Side-chain swaps in a nanobody against a tetratricopeptide repeat protein

Our target was a tetratricopeptide repeat domain protein from Bacteroidota, possibly a single domain of it: MRELQQRVEAFPEDPFWPHALGLELMSQERWEEAEAAFREALRRDPRHHPTHYQLGILYEKLGREAEAIAILREGMHLAEDARDLALLRDFRSKLVLYLGLDES

Our starting binder was this nanobody: QVQLVESGGGLVQPRGSLRLSCAASGFTEKLIGMSWYRQAPGKEREMVSTILFIDGLTNYSDSVKGRFTISRDNAKNTVYLHMNSLKPEDTAVYYCNAYSKGSDPWGQGTQVTVSS

In silico complex, binder last:
Amino acid sequence: MRELQQRVEAFPEDPFWPHALGLELMSQERWEEAEAAFREALRRDPRHHPTHYQLGILYEKLGREAEAIAILREGMHLAEDARDLALLRDFRSKLVLYLGLDES
Amino acid sequence: QVQLVESGGGLVQPRGSLRLSCAASGFTEKLIGMSWYRQAPGKEREMVSTILFIDGLTNYSDSVKGRFTISRDNAKNTVYLHMNSLKPEDTAVYYCNAYSKGSDPWGQGTQVTVSS
Repeated sequence: MRELQQRVEAFPEDPFWPHALGLELMSQERWEEAEAAFREALRRDPRHHPTHYQLGILYEKLGREAEAIAILREGMHLAEDARDLALLRDFRSKLVLYLGLDES
Repeated sequence: QVQLVESGGGLVQPRGSLRLSCAASGFTEKLIGMSWYRQAPGKEREMVSTILFIDGLTNYSDSVKGRFTISRDNAKNTVYLHMNSLKPEDTAVYYCNAYSKGSDPWGQGTQVTVSS
């Protein structure tokens, strides 16, 4: 944990390290701290789609359905802007799998 | 607990290619990710590339983007650094570093020398 925190501080503009910290905190079931780390990643880069994906998982685990839907739809928008069909399918599949939604 | 062994270093000509390996052993189920770092003589150790194990996300320093690729062989608990288009500036000792829940072990390093 301390090594990840040191990297978050050493690379203050890179969303990668707060994202990695969020993953570790999620694995420890430290949900609020994980959300904060993922939000820091998005503050550094609002278009960091891997973090959108992980926040969707986190919000579903916490039963925060509206927030899960919102963040996953933002990820779909990023995929559409990038014209990345594989990424779009990943986000749509997550909505269907975890939230039982067939969104167009 | 987790032990790391690097291999694959050596002498290579400019624009050549080389593949480094970092094999992990021990309690590898606790690994979060692995990084390659390098240190040239008289310089600070710098991050080269990282791969996260949970989601496969990779990161690269600007100096190696487009030339180096990090990958993982899950079956062998091994991480590779594929180095292409090598330059004399890439000459360094390359270290692998793992992130685990209990420790952050380092390998002993492997020398890469790109002739000028």

Residues are numbered straight along each chain, with no antibody numbering scheme. Every structure here, and every gain, loss or tie, was an estimate from computation rather than a measurement.

The site was mostly helical, taking in the target's E3, L4, R7, F16, W17, H19, A20, L23, E24, P50 and Q54, with M1, F11, D14 and H48 in loops. At the start, the binder's CDR2 covered the largely nonpolar patch around target F16, while its CDR3 and framework Y37 met target R7. A script chose the swaps, making each mutant from the best design so far.

Mutant 1. L57I, in CDR2, came out behind the starting design in the prediction. Binder L57 had rested against target F16, H19 and P50, whereas the mutant could not be placed on the target with confidence. Isoleucine is the same size as leucine but branches nearer the backbone, so shape may have mattered here. We kept leucine.

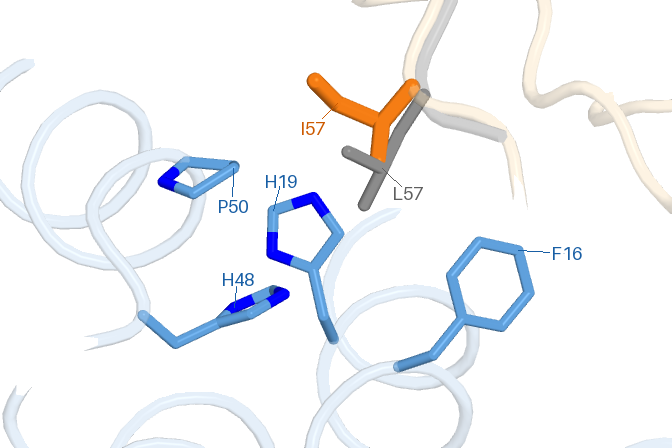
L57I near target F16, H19, H48 and P50, with the old side chain gray, the new one orange and target residues blue. In every panel, a dashed line is a polar contact in that particular model; the discussion ignores those that don't recur across predictions.

Mutant 2. T50I/L52W, both in CDR2, was strongly disfavored by the calculation. Binder T50 had lain against target F16 and W17, and binder L52 against F16 and A20; afterwards there was no reliable pose to inspect. Added bulk on both sides of F16 could have crowded the interface, though we could not blame either swap individually. The pair was dropped.

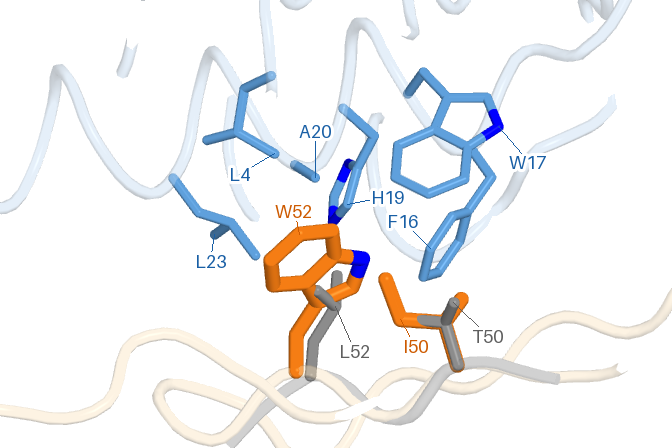
T50I/L52W with target L4, F16, W17, H19, A20 and L23.

Mutant 3. I32R, in CDR1, was predicted to be neutral. Binder I32 had leaned on target E24, and arginine kept that contact while adding a salt bridge to it. Such a bridge looks attractive, but charges on a surface are already well served by water, which may be why it bought nothing. The starting design stayed in place.

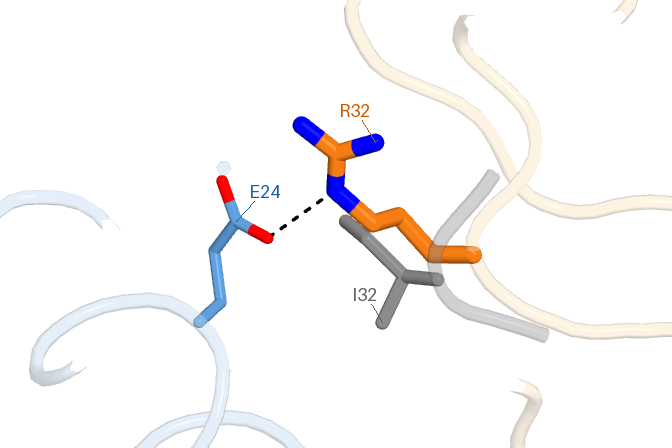
I32R beside target E24.

Mutant 4. L52S/T58V, again in CDR2, came out far behind in the prediction. Binder L52 had covered target F16 and A20, while binder T58 only grazed F16, and the mutant's position on the target was uncertain. Trading leucine for a small polar serine plausibly removed useful nonpolar packing, but the valine may have contributed too. Neither swap was kept.

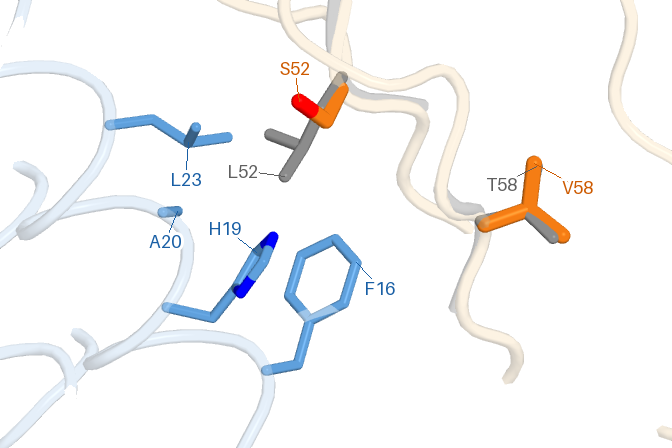
L52S/T58V laid onto the earlier design's pose, with target F16, H19, A20 and L23.

Mutant 5. G102D, in CDR3, was favored by the calculation. Neither glycine nor aspartate made steady contact with the target, and elsewhere binder N59 lost its hydrogen bond to target D14, so the contacts did not explain the gain. Replacing a flexible glycine may have steadied the loop. This became the best design so far.

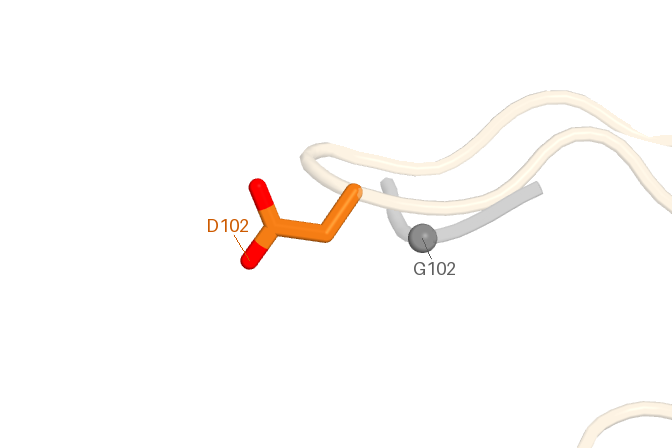
G102D, with no target residue near enough to be drawn.

Mutant 6. L57I, now made alongside D102, was predicted to be strongly deleterious. This time we had a pose to read: isoleucine still touched target F16 and P50, but had lost leucine's contact with H19. That suggested leucine's more distant branch filled this spot better, in keeping with the first mutant. L57 stayed.

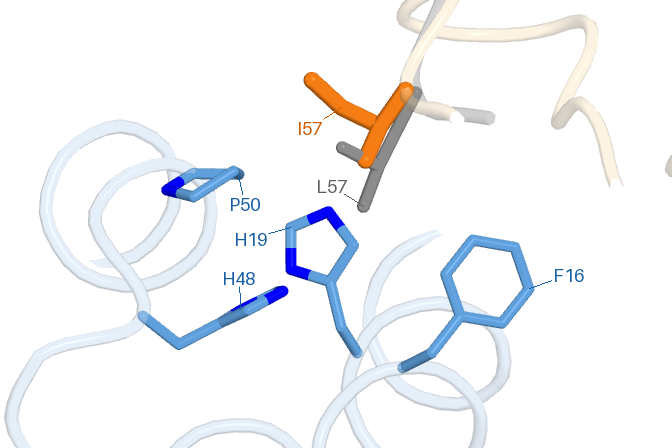
L57I in the D102 background, with target F16, H19, H48 and P50.

Mutant 7. S100W, in CDR3, came out ahead in the prediction. The serine had made no lasting contact, and the tryptophan only brushed target M1 and E24, while binder Y99 stopped packing against target R7. The large ring may have shielded the rim of the interface or shaped the loop, but such light contacts were a thin explanation. We carried W100 forward with D102.

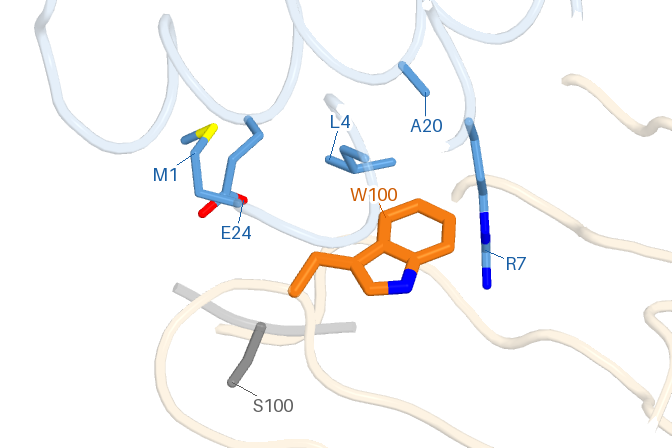
S100W with target M1, L4, R7, A20 and E24.

Mutant 8. The calculation strongly disfavored I54L/D55S, in CDR2. Binder I54 had sat against target L23, and binder D55 had hydrogen-bonded to target H19; the mutant gave no trustworthy pose. Serine is shorter than aspartate and uncharged, so losing the histidine bond was a reasonable suspect, although this pair could not separate the effects. Both were discarded.

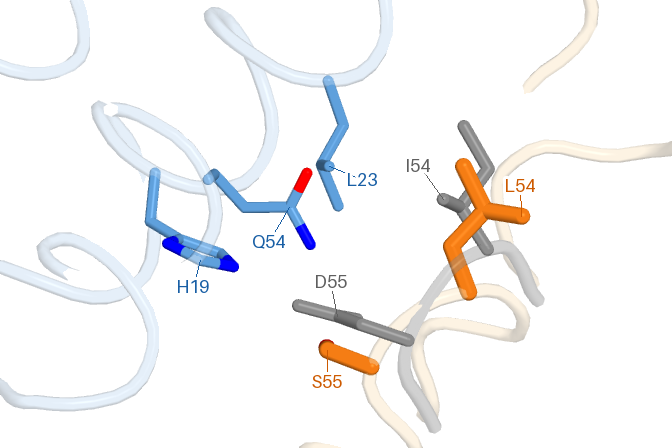
I54L/D55S with target H19, L23 and Q54.

Mutant 9. Y99L, in CDR3, was predicted to be beneficial. By this stage binder Y99 had no steady hold on the target, whereas leucine settled against target R7 and W17. Around it, binder N97 regained a hydrogen bond to R7, binder D104 formed a salt bridge with R7, and binder K101 made a backbone-to-backbone hydrogen bond with target M1. Binder L52 lost a contact with target L23. A compact nonpolar side chain seemed to suit the arginine's stem and the tryptophan ring, leaving room for polar partners at the charged tip. L99 joined the best design so far.

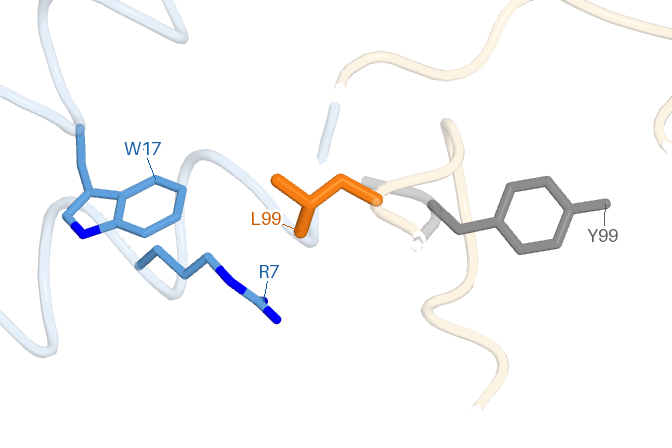
Y99L with target R7 and W17, the old binder laid onto the new pose.

Mutant 10. M34I/I54A, spanning CDR1 and CDR2, came out ahead in the prediction. Binder position 34 had no stable target contact before or after, and alanine at 54 still reached target L23, as isoleucine had. A methyl group was apparently enough there. Whether the gain came from less bulk at 54, altered packing within the nanobody at 34, or both, remained open. We kept both.

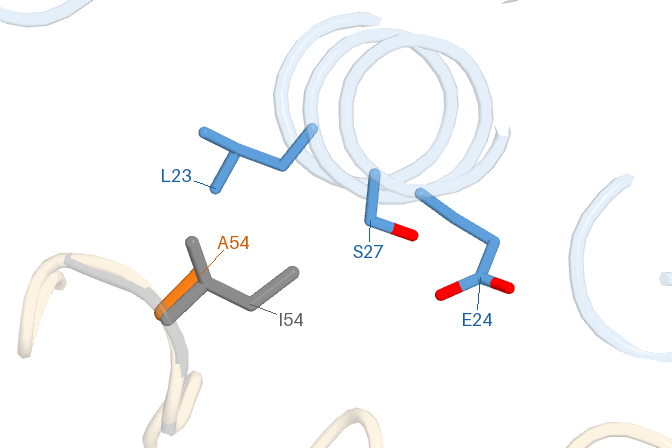
I54A with target L23, E24 and S27.

Mutant 11. D102L, in CDR3, came out level in the prediction. Neither residue engaged the target steadily, though binder K101 lost its backbone bond to target M1. Since leucine did about as well as aspartate, the earlier gain at 102 probably owed more to replacing glycine than to adding charge. D102 was retained.

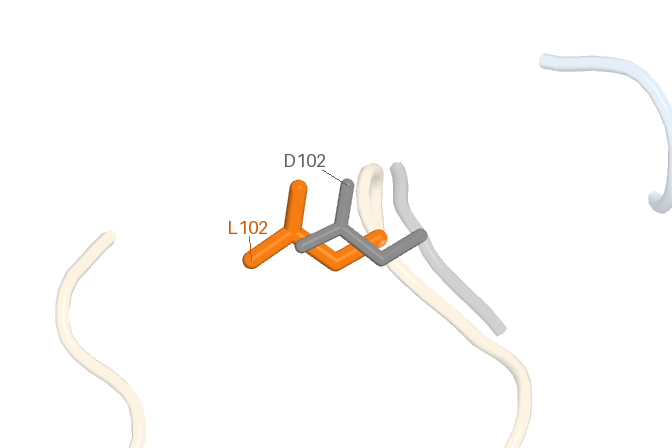
D102L, with no target residue within drawing range.

Mutant 12. D55M, in CDR2, was strongly disfavored by the calculation. Aspartate had hydrogen-bonded to target H19 and touched L23; methionine instead lay against target P50, Y53, Q54 and L87. Binder K101 picked up target Q28, but binder D104 lost its salt bridge with target R7. The new packing apparently could not make up for those polar links, which also fitted the result for the pair containing D55S. We stayed with aspartate.

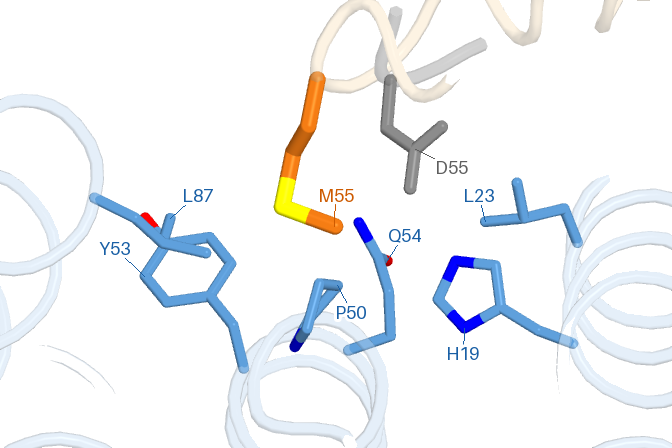
D55M with target H19, L23, P50, Y53, Q54 and L87.

Mutant 13. T50L, in CDR2, fell far behind in the prediction. Leucine met the same target residues as threonine, F16 and W17, and binder I32 gained a contact with target L4, but binder N97 lost its hydrogen bond to target R7. The larger side chain may have nudged the binder out of register, as isoleucine might also have done in the second mutant. T50 remained.

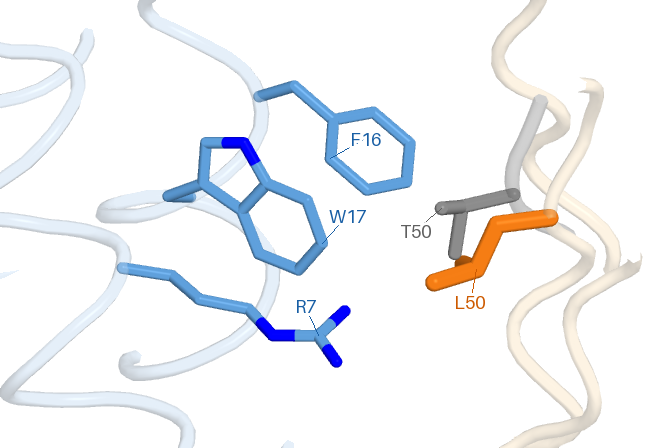
T50L with target R7, F16 and W17.

Mutant 14. D104E, in CDR3, was predicted to be neutral. Both acids formed a salt bridge with target R7, and both lay against the like-charged target E3; elsewhere, binder I32 gained a contact with target L4. Lengthening the side chain seemed to leave the balance of attraction and repulsion much as it was. We kept D104.

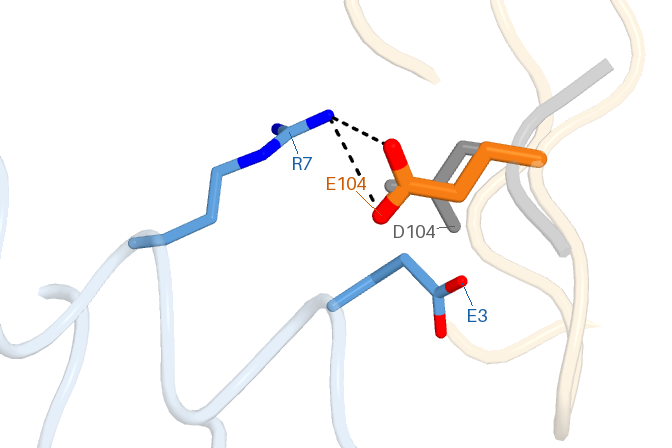
D104E with target E3 and R7.

Mutant 15. L52R, in CDR2, was predicted to be strongly deleterious. Leucine had packed against target F16 and A20, and with arginine no dependable pose emerged. A long, charged side chain was probably a poor match for that nonpolar surface. Together with the pairs containing tryptophan and serine, this suggested a need for both moderate size and nonpolar character. L52 stayed.

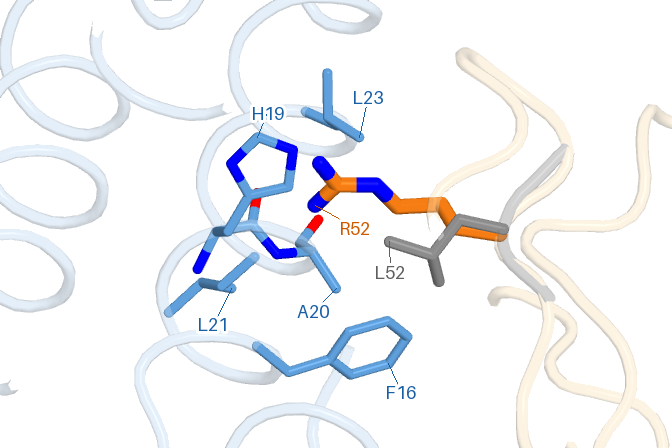
L52R laid onto the earlier design's pose, with target F16, H19, A20, L21 and L23.

Mutant 16. L99I, in CDR3, was neither favored nor disfavored by the calculation. Isoleucine preserved the contacts with target R7 and W17 and also reached target L4, as did binder I32. Unlike position 57, this spot seemed to accept either branching pattern. The best design so far was unchanged.

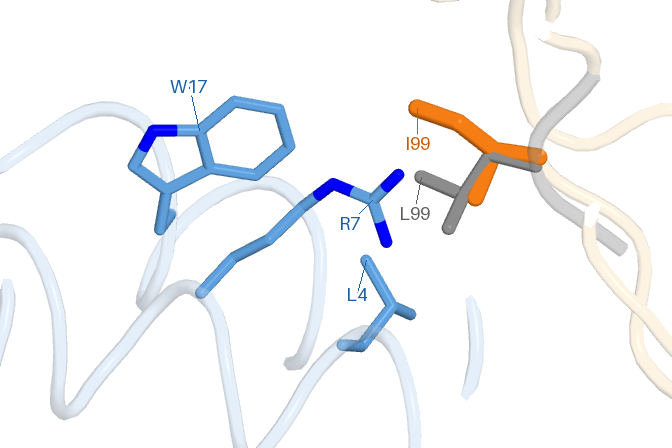
L99I with target L4, R7 and W17.

The overall best was the tenth mutant, which carried M34I/I54A/Y99L/S100W/G102D and came out far ahead of the start in the prediction, with a confidently modelled interface.

Its sequence was: QVQLVESGGGLVQPRGSLRLSCAASGFTEKLIGISWYRQAPGKEREMVSTILFADGLTNYSDSVKGRFTISRDNAKNTVYLHMNSLKPEDTAVYYCNALWKDSDPWGQGTQVTVSS

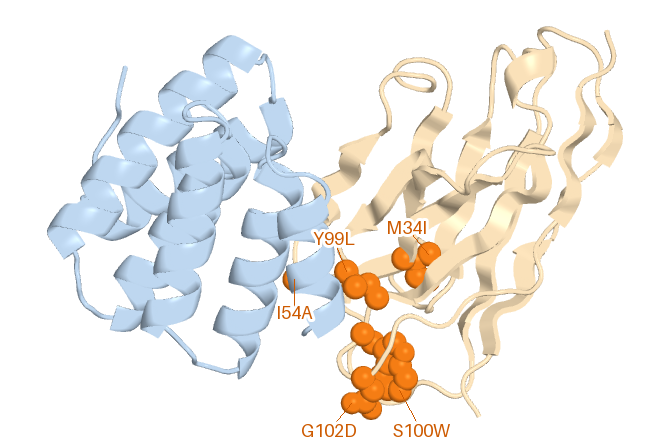
The whole final complex, target pale blue and binder pale orange, with side chains that differ from the start as orange spheres.

So what did this target want? The predictions favored a close-fitting CDR2 over target F16: a small threonine at binder position 50, leucines at 52 and 57, and an aspartate at 55 to hydrogen-bond with target H19. Alanine sufficed at 54 against target L23. Binder N59 also lay on F16, and framework M47 on target F11 and W17, though neither was varied.

Around target R7, the predictions favored leucine or isoleucine at binder position 99, supported by N97 and an acid of either length at 104. They also preferred tryptophan to serine at 100 and something other than glycine at 102, for reasons the contacts left unclear. A salt bridge from binder position 32 to target E24 offered no predicted advantage. The things to avoid, by these calculations, were extra bulk at 50, a charge or probably a big change of size at 52, isoleucine at 57, and giving up the aspartate at 55 for more nonpolar contact.